A lone phenylalanine, set in a helix among small and polar neighbours, marked the site studied on Staphylococcal accessory regulator Z from Eubacteriales. Its partner was a two-helix minibinder of 63 residues. All structures and outcomes were computed rather than measured, with each effect judged by comparing predicted interfaces.

Target, possibly a single domain of the protein: MKCHKEDAPLLGLMGQSMRLIGKRAQELYAEYDLNRAQSGILFALHQEDSMSQKELAKRLNVTPPSITSMIKKMEQEGYITRKADEQDQRVMRLTLAQKGKDCIDYVIKTAEKLEEIVFEGMTAEEKMLFRRLLLQILENLE

Starting binder: SSSGLSEEEKEEIRRIAGLLTEDAFALFREAFNNEKMSEDERDQAVAMKQLLSAMAAIMRALL

Folding the sequences together gives this model.
């Protein structure tokens, strides 16, 4: 037999845990009206304070025509702003507007709430051990 | 800074945050480009993208 009994139950539990975490995330995030296509742009700009449209298209692996309409709509809805590059005013750089920052903050707070739900009932020592075990799994698979 | 983390722990945080970020962008591209995905599947993918992106952001704030 190729699988150990112990191996199969643990991987099954991990897979079910991730599926249920995803389902609960879907329920919690359903209360926030964020356009699916636009959230990738928001997080890219959150990670990089300012980006050109060309850089953003490359980061998201989408064509420039595809991203142009998304950017225009997001600017119209108040999520991002365009500013001329200080070194070359022909280059337009994209940054998060306050509405975009607030949206990101809400998404982050929701993730923190989900983590509290997922690990409810675990002690600090159990969470430390769980973290160590997960890091070992990641190391084994690299 | 406010972190009590070793340099090895900081590098591991950067690595894991990078992996989460790339997974989130992969889900974004799938949800954006796959016309055959059902509405429910798309909503689940978007939720997982948001979760992974938020977790990466939380981890980077530790640095």
């Amino acid at each position: 037999m190729k699988c150990h009994k112990e191996d199969a139950p643990l991987l099954g539990l991990m897979g079910q845990s991730m599926r249920l975490i995803g389902k609960r995330a879907q329920e919690l995030y359903a209360e926030y009206d964020l356009n699916r296509a636009q959230s990738g742009i928001l997080f890219a700009l959150h990670q990089e304070d300012s980006m050109s449209q060309k850089e953003l298209a490359k980061r998201l692996n989408v064509t420039p025509p595809s991203i142009t309409s998304m950017i225009k709509k997001m600017e119209q809805e108040g999520y991002i702003t365009r500013k001329a590059d200080e070194q070359d005013q022909r280059v337009m750089r994209l940054t998060l507007a306050q509405k975009g920052k607030d949206c990101i903050d809400y998404v982050i707070k929701t993730a923190e709430k989900l983590e509290e739900i997922v690990f409810e009932g675990m002690t600090a020592e159990e969470k430390m051990l769980f973290r160590r075990l997960l890091l070992q799994i990641l190391e084994n698979l690299e | 800074s406010s972190s009590g983390l070793s340099e090895e722990e900081k590098e591991e945080i950067r690595r894991i945050a990078g992996l989460l970020t790339e997974d989130a962008f992969a889900l974004f591209r799938e949800a954006f480009n796959n016309e055959k995905m059902s509405e429910d599947e798309r909503d689940q993918a978007v939720a997982m993208k948001q979760l992974l992106s938020a977790m990466a952001a939380i981890m980077r704030a530790l640095l």

Each trial altered the best binder so far, called the baseline, and was compared with it. The starting design had no reliable placement on the target.

The first trial, V46I, was predicted to boost binding and became the baseline. The binder now settled into a defined position, with I46 of its second helix against target R36. The extra methylene may have improved the fit to the arginine's hydrocarbon stem.

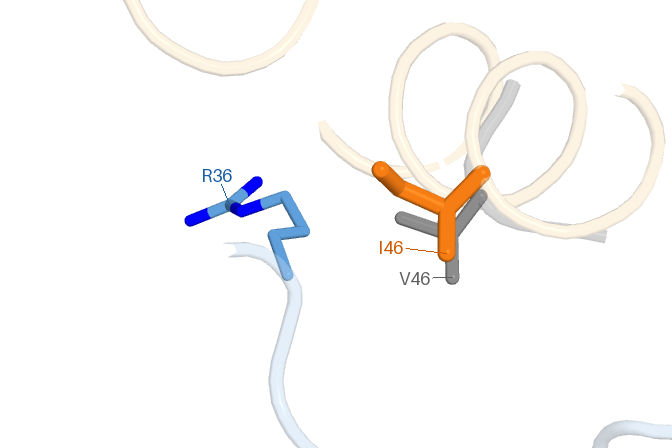
V46I beside target R36, with the old side chain in gray, the new one in orange and the target in blue. Dashes in these pictures mark polar contacts in a single prediction; some don't hold up in repeat predictions, and the text doesn't count them.

With E39R+L51K, computed binding went down sharply. In the baseline, binder E39 formed a salt bridge with target R36, and binder L51 lay against target A111 and L114; the variant could not be placed reliably. Charge repulsion and a lysine on a nonpolar patch were both plausible causes, which this trial could not separate.

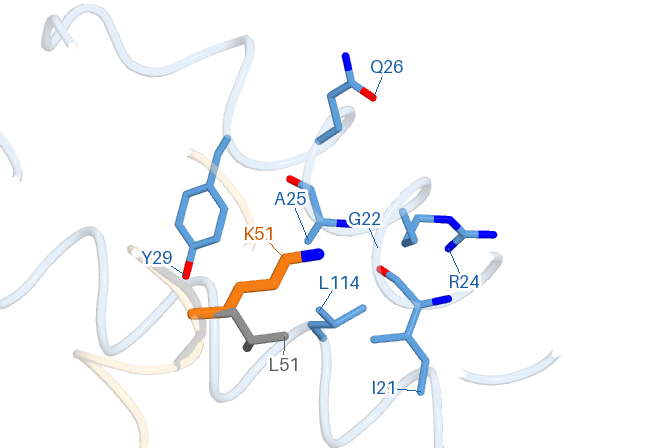
L51K laid onto the earlier design's pose, near target I21, A25, Y29 and L114.

F28V+I46Q came out far behind in the prediction. Binder F28, in the first helix, had covered target R36, A37, G40 and L60, while binder I46 also met that arginine. No clear arrangement survived, perhaps because of the smaller side chain, the more polar one, or both.

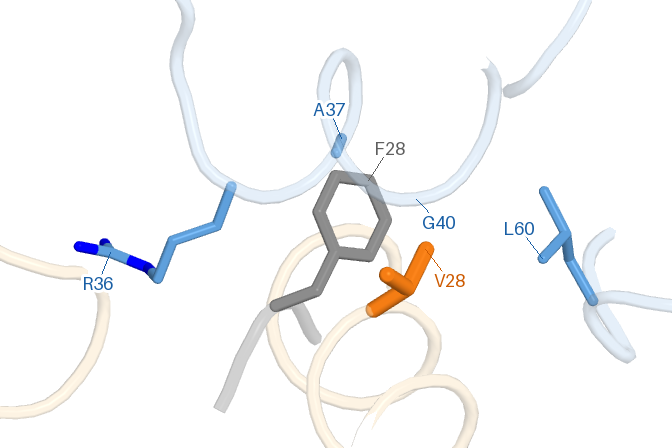
F28V with target R36, A37, G40 and L60.

The predicted effect of S53A was positive, and the substitution was kept. Both serine and alanine touched target F43, but a methyl group probably suited the ring better than a hydroxyl. Elsewhere, binder A24 reached target F43, binder F25 reached target Q47, and the backbone of binder E39 gained a hydrogen bond to target R36.

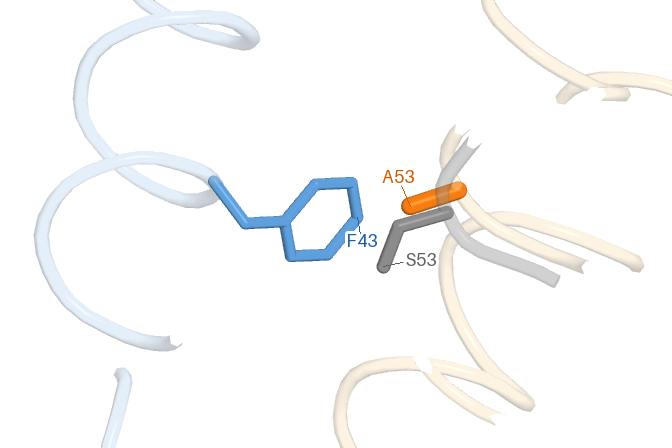
S53A next to target F43.

R15F was predicted to diminish binding greatly. Binder R15 had tied the first helix to target E142 through a salt bridge, and with phenylalanine there the binder's position became uncertain. A neutral ring presumably offered the carboxylate no comparable partner.

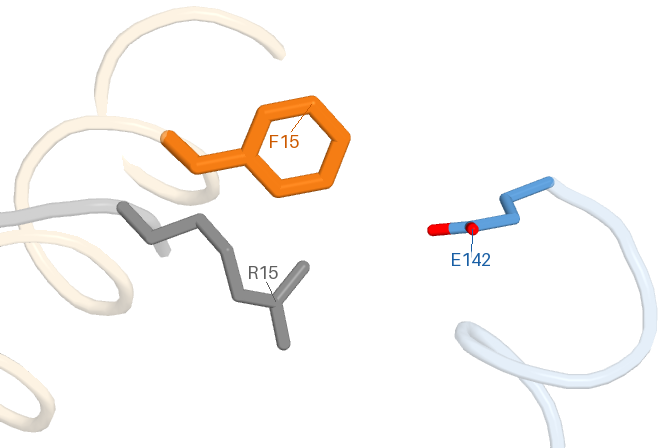
R15F and target E142.

N33F was predicted to be very harmful. The asparagine, in the binder's first helix, had hydrogen-bonded to the backbone of target loop residue N61. Phenylalanine could not supply that bond and may also have crowded the loop; the variant had no dependable binding mode.

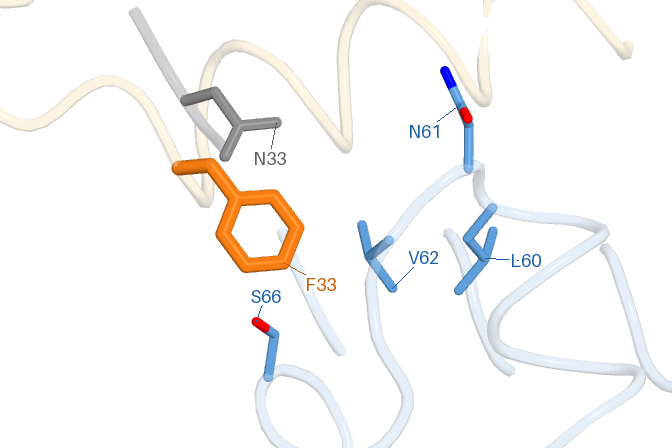
N33F near target L60, N61, V62 and S66.

M55Q came out ahead in the prediction and joined the baseline. Methionine at this second-helix position had rested on target A111, whereas glutamine only grazed target E115. The contacts did not explain the gain.

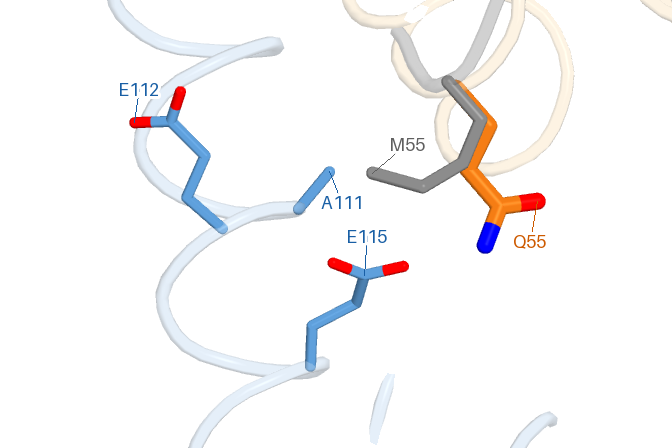
M55Q with target A111, E112 and E115.

For E39F, the predicted effect was strongly negative. Binder E39 had held target R36 through both a salt bridge and a backbone hydrogen bond, and the variant lacked a convincing placement. Made alone, this substitution suggested that the charge pair helped to locate the second helix.

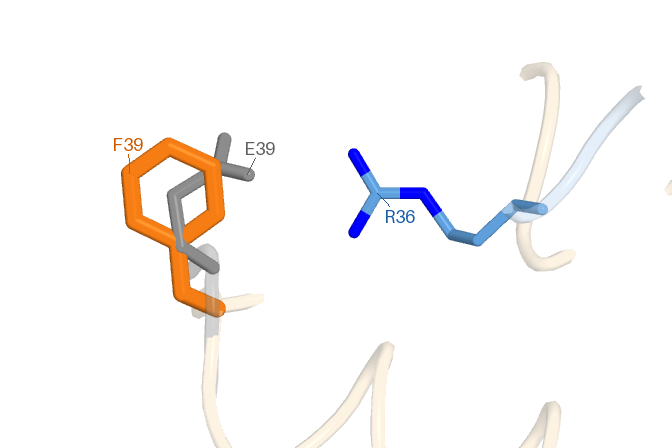
E39F beside target R36.

Q44S was predicted to be harmless but no improvement, so the baseline stood. Glutamine in the binder's second helix had leaned on target Q26, which the shorter serine scarcely reached. That contact apparently contributed little.

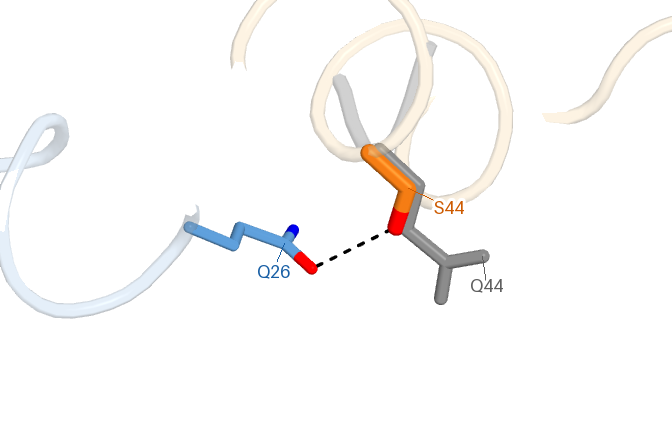
Q44S and target Q26.

Computed binding went down with E39N+K49Y. Binder N39 lost the glutamate's hold on target R36. Binder K49 had hydrogen-bonded to both the side chain and backbone of target S39; tyrosine kept the backbone bond and spread over target S39, G40 and F43. Binder F32 gained target S66, but binder T21 left target Q47, and binder A24 and F25 left target F43. The losses seemed to outweigh the new packing, though neither substitution could be blamed alone.

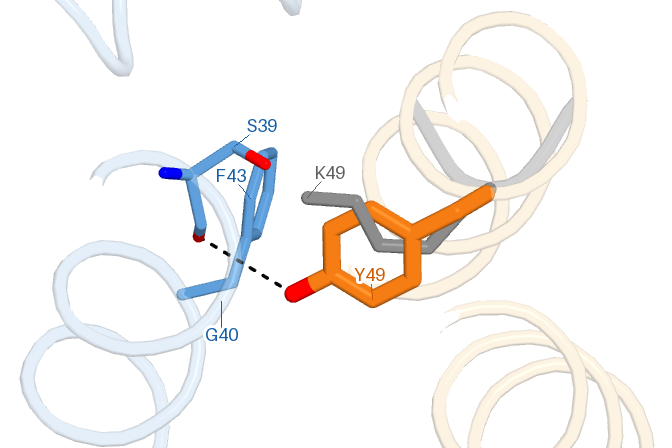
K49Y with target S39, G40 and F43.

F28M was predicted to diminish binding substantially. Methionine retained the ring's contacts with target G40 and L60 but not A37. Nearby, binder A24 and F25 parted from target F43, and F25 also from target Q47. The broad, rigid ring probably seated this stretch of the first helix in a way a flexible chain could not.

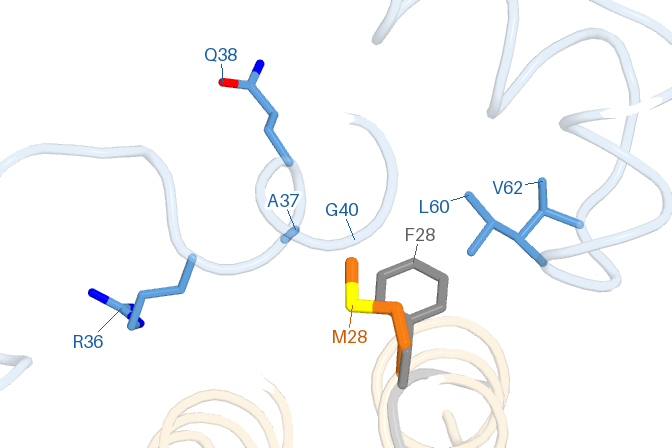
F28M among target R36, A37, G40, L60 and V62.

F25V fell far behind the baseline in the prediction. Phenylalanine had spanned target F43, A44, Q47, R59 and L60, of which valine reached only L60. Binder T21 and A24 lost packing, and binder E22 lost its salt bridge to target R59. New contacts from binder F32 and A54 apparently could not make up for the missing ring.

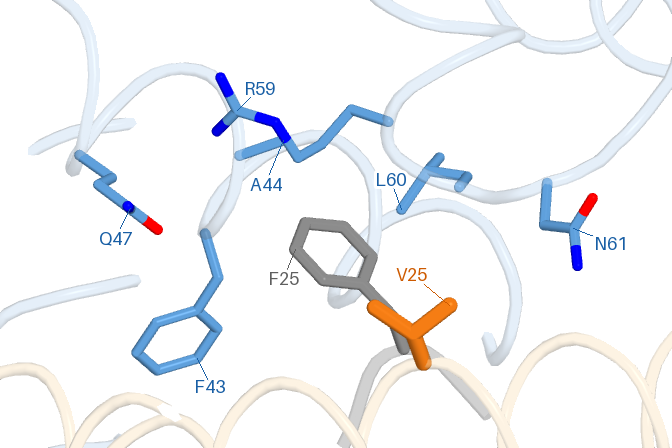
F25V facing target F43, A44, Q47, R59 and L60.

Q50M had a large negative predicted effect. Glutamine in the binder's second helix had nestled against target Y29, Y32 and V107, yet the more hydrophobic methionine left the complex poorly defined. The polar amide may have mattered, although those packing contacts did not show why.

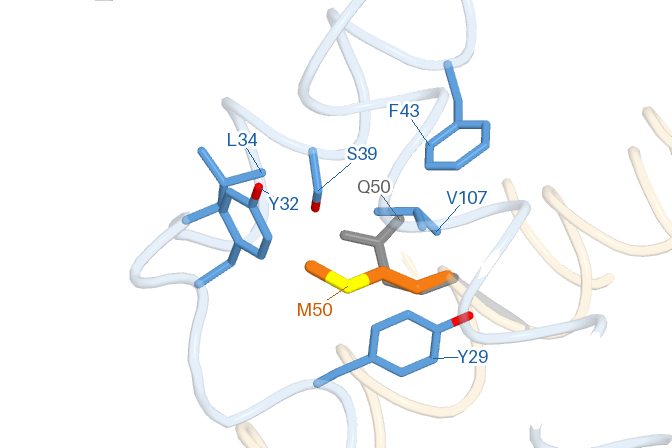
Q50M near target Y29, Y32, S39 and V107.

With K49M+L52Y, computed binding went up, and both substitutions were carried forward. Binder M49 exchanged the lysine's hydrogen bonds to target S39 for packing across target S39, G40 and F43. Binder position 52 made no lasting contact before or after. Binder Q50 gained a hydrogen bond to target S39 and binder A47 met target Y29, although binder E12 approached the like-charged target E142. Replacing a charge with nonpolar packing was a plausible benefit, but an indirect contribution from the tyrosine could not be excluded.

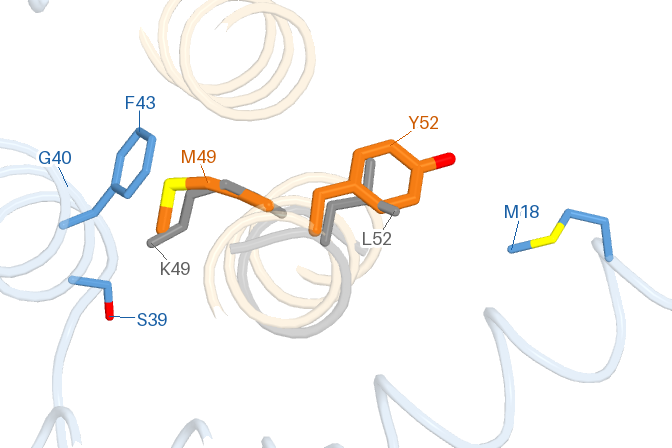
K49M+L52Y with target M18, S39, G40 and F43.

A53E was predicted to be harmful. Glutamate still touched target F43 and added a hydrogen bond to target Q47, while binder E12 drew away from target E142. However, binder D40 lost its hydrogen bond to target Q26, and binder A47 left target Y29. As with the original serine, a polar group seemed less suitable here than alanine.

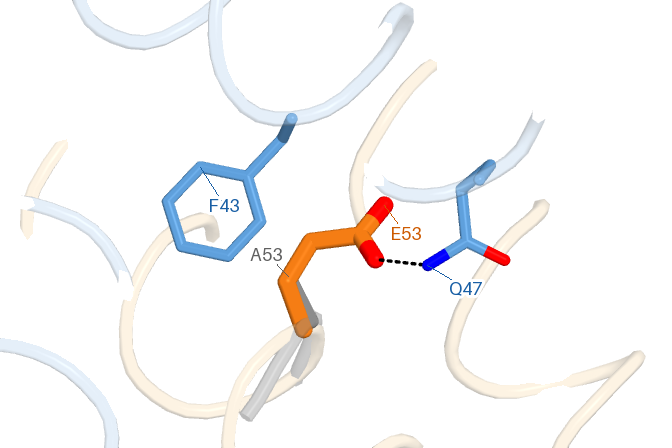
A53E beside target F43 and Q47.

E39D+M49I sent computed binding steeply down. Aspartate kept the charge but lost the grip on target R36, probably for lack of reach. Branched isoleucine merely brushed target S39, where methionine had also covered G40 and F43. Binder F28 and A31 picked up target R36, while binder T21 and A24 lost target F43. Either substitution could have driven the decline.

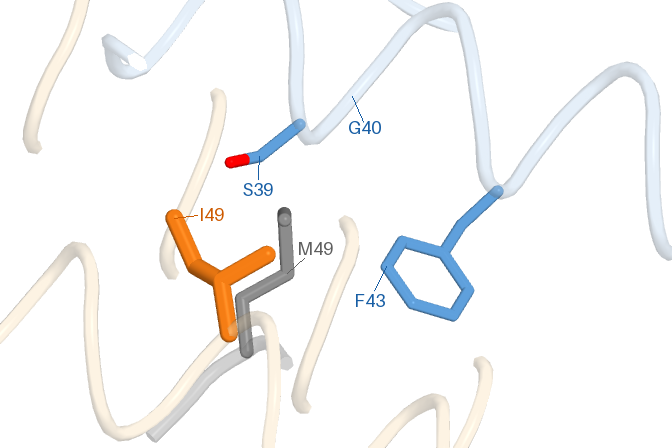
M49I with target S39, G40 and F43.

E22Y+M48Y came out behind in the prediction. Binder Y22 gave up the salt bridge to target R59 and found no regular partner. Binder Y48 stayed on target G22, as methionine had, and added a hydrogen bond to the backbone of target M18. Amid other shifts, binder D40 and A47 lost target Q26 and Y29, respectively. The broken salt bridge may have been costly, but its effect was not isolated.

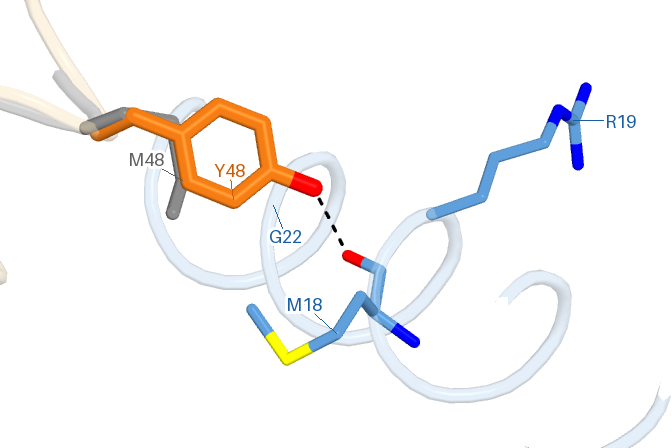
M48Y near target M18, R19 and G22.

The predicted effect of F25L+E39Q was negative. Leucine touched only target R59 out of the broad patch that phenylalanine had covered, and glutamine did not maintain contact with target R36. The salt bridge from binder E22 to target R59 and the hydrogen bond from binder D40 to target Q26 also disappeared. Earlier trials suggested that both substitutions could have contributed.

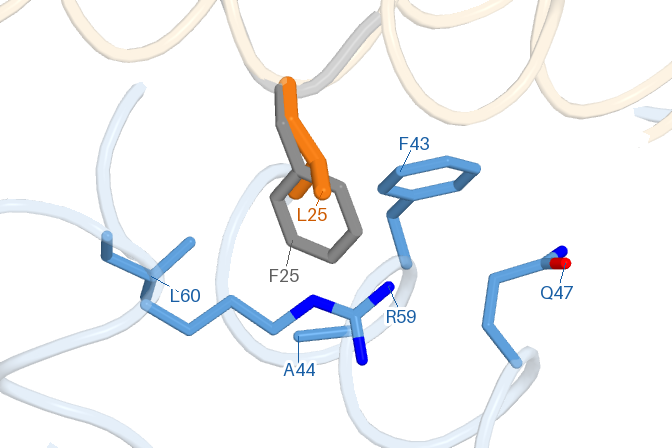
F25L facing target F43, A44, Q47, R59 and L60.

The best design overall carried V46I+K49M+L52Y+S53A+M55Q. It came out far ahead of the start in the prediction, with a confidently modelled interface.

Final binder: SSSGLSEEEKEEIRRIAGLLTEDAFALFREAFNNEKMSEDERDQAIAMMQLYAAQAAIMRALL

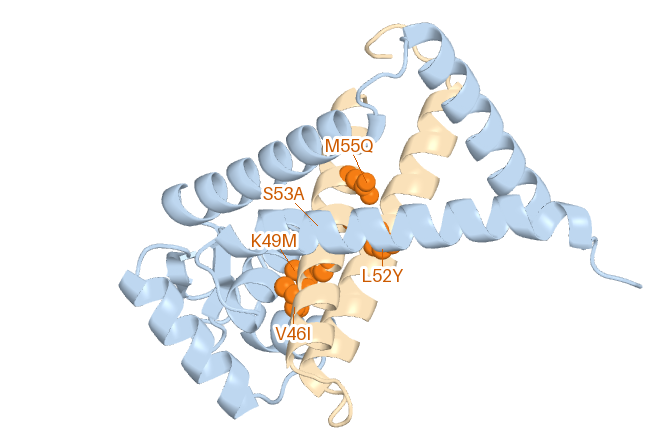
The whole final complex, with the target in pale blue, the binder in pale orange and the side chains that differ from the start as orange spheres.

On the binder's first helix, the predictions favored aromatic rings at F25 and F28, covering the target surface from A37 to Q47 together with L60. They also favored polar partners on either side: binder R15 for target E142, and binder N33 for the backbone of target N61. On the second helix, they favored glutamate at 39 and isoleucine at 46 to engage target R36, a small alanine at 53 against target F43, and glutamine at 50 by target Y29 and S39. Methionine at binder position 49 appeared to suit the surface around target G40, although it was only introduced together with L52Y.

Binder position 44 tolerated serine, and position 55 did better with glutamine than with methionine. The changes to avoid, by these predictions, were replacing the rings at 25 and 28 with aliphatic chains, putting hydrophobic residues at the polar positions 15, 33, 39 and 50, and gaining a hydrogen bond at the expense of established packing or salt bridges.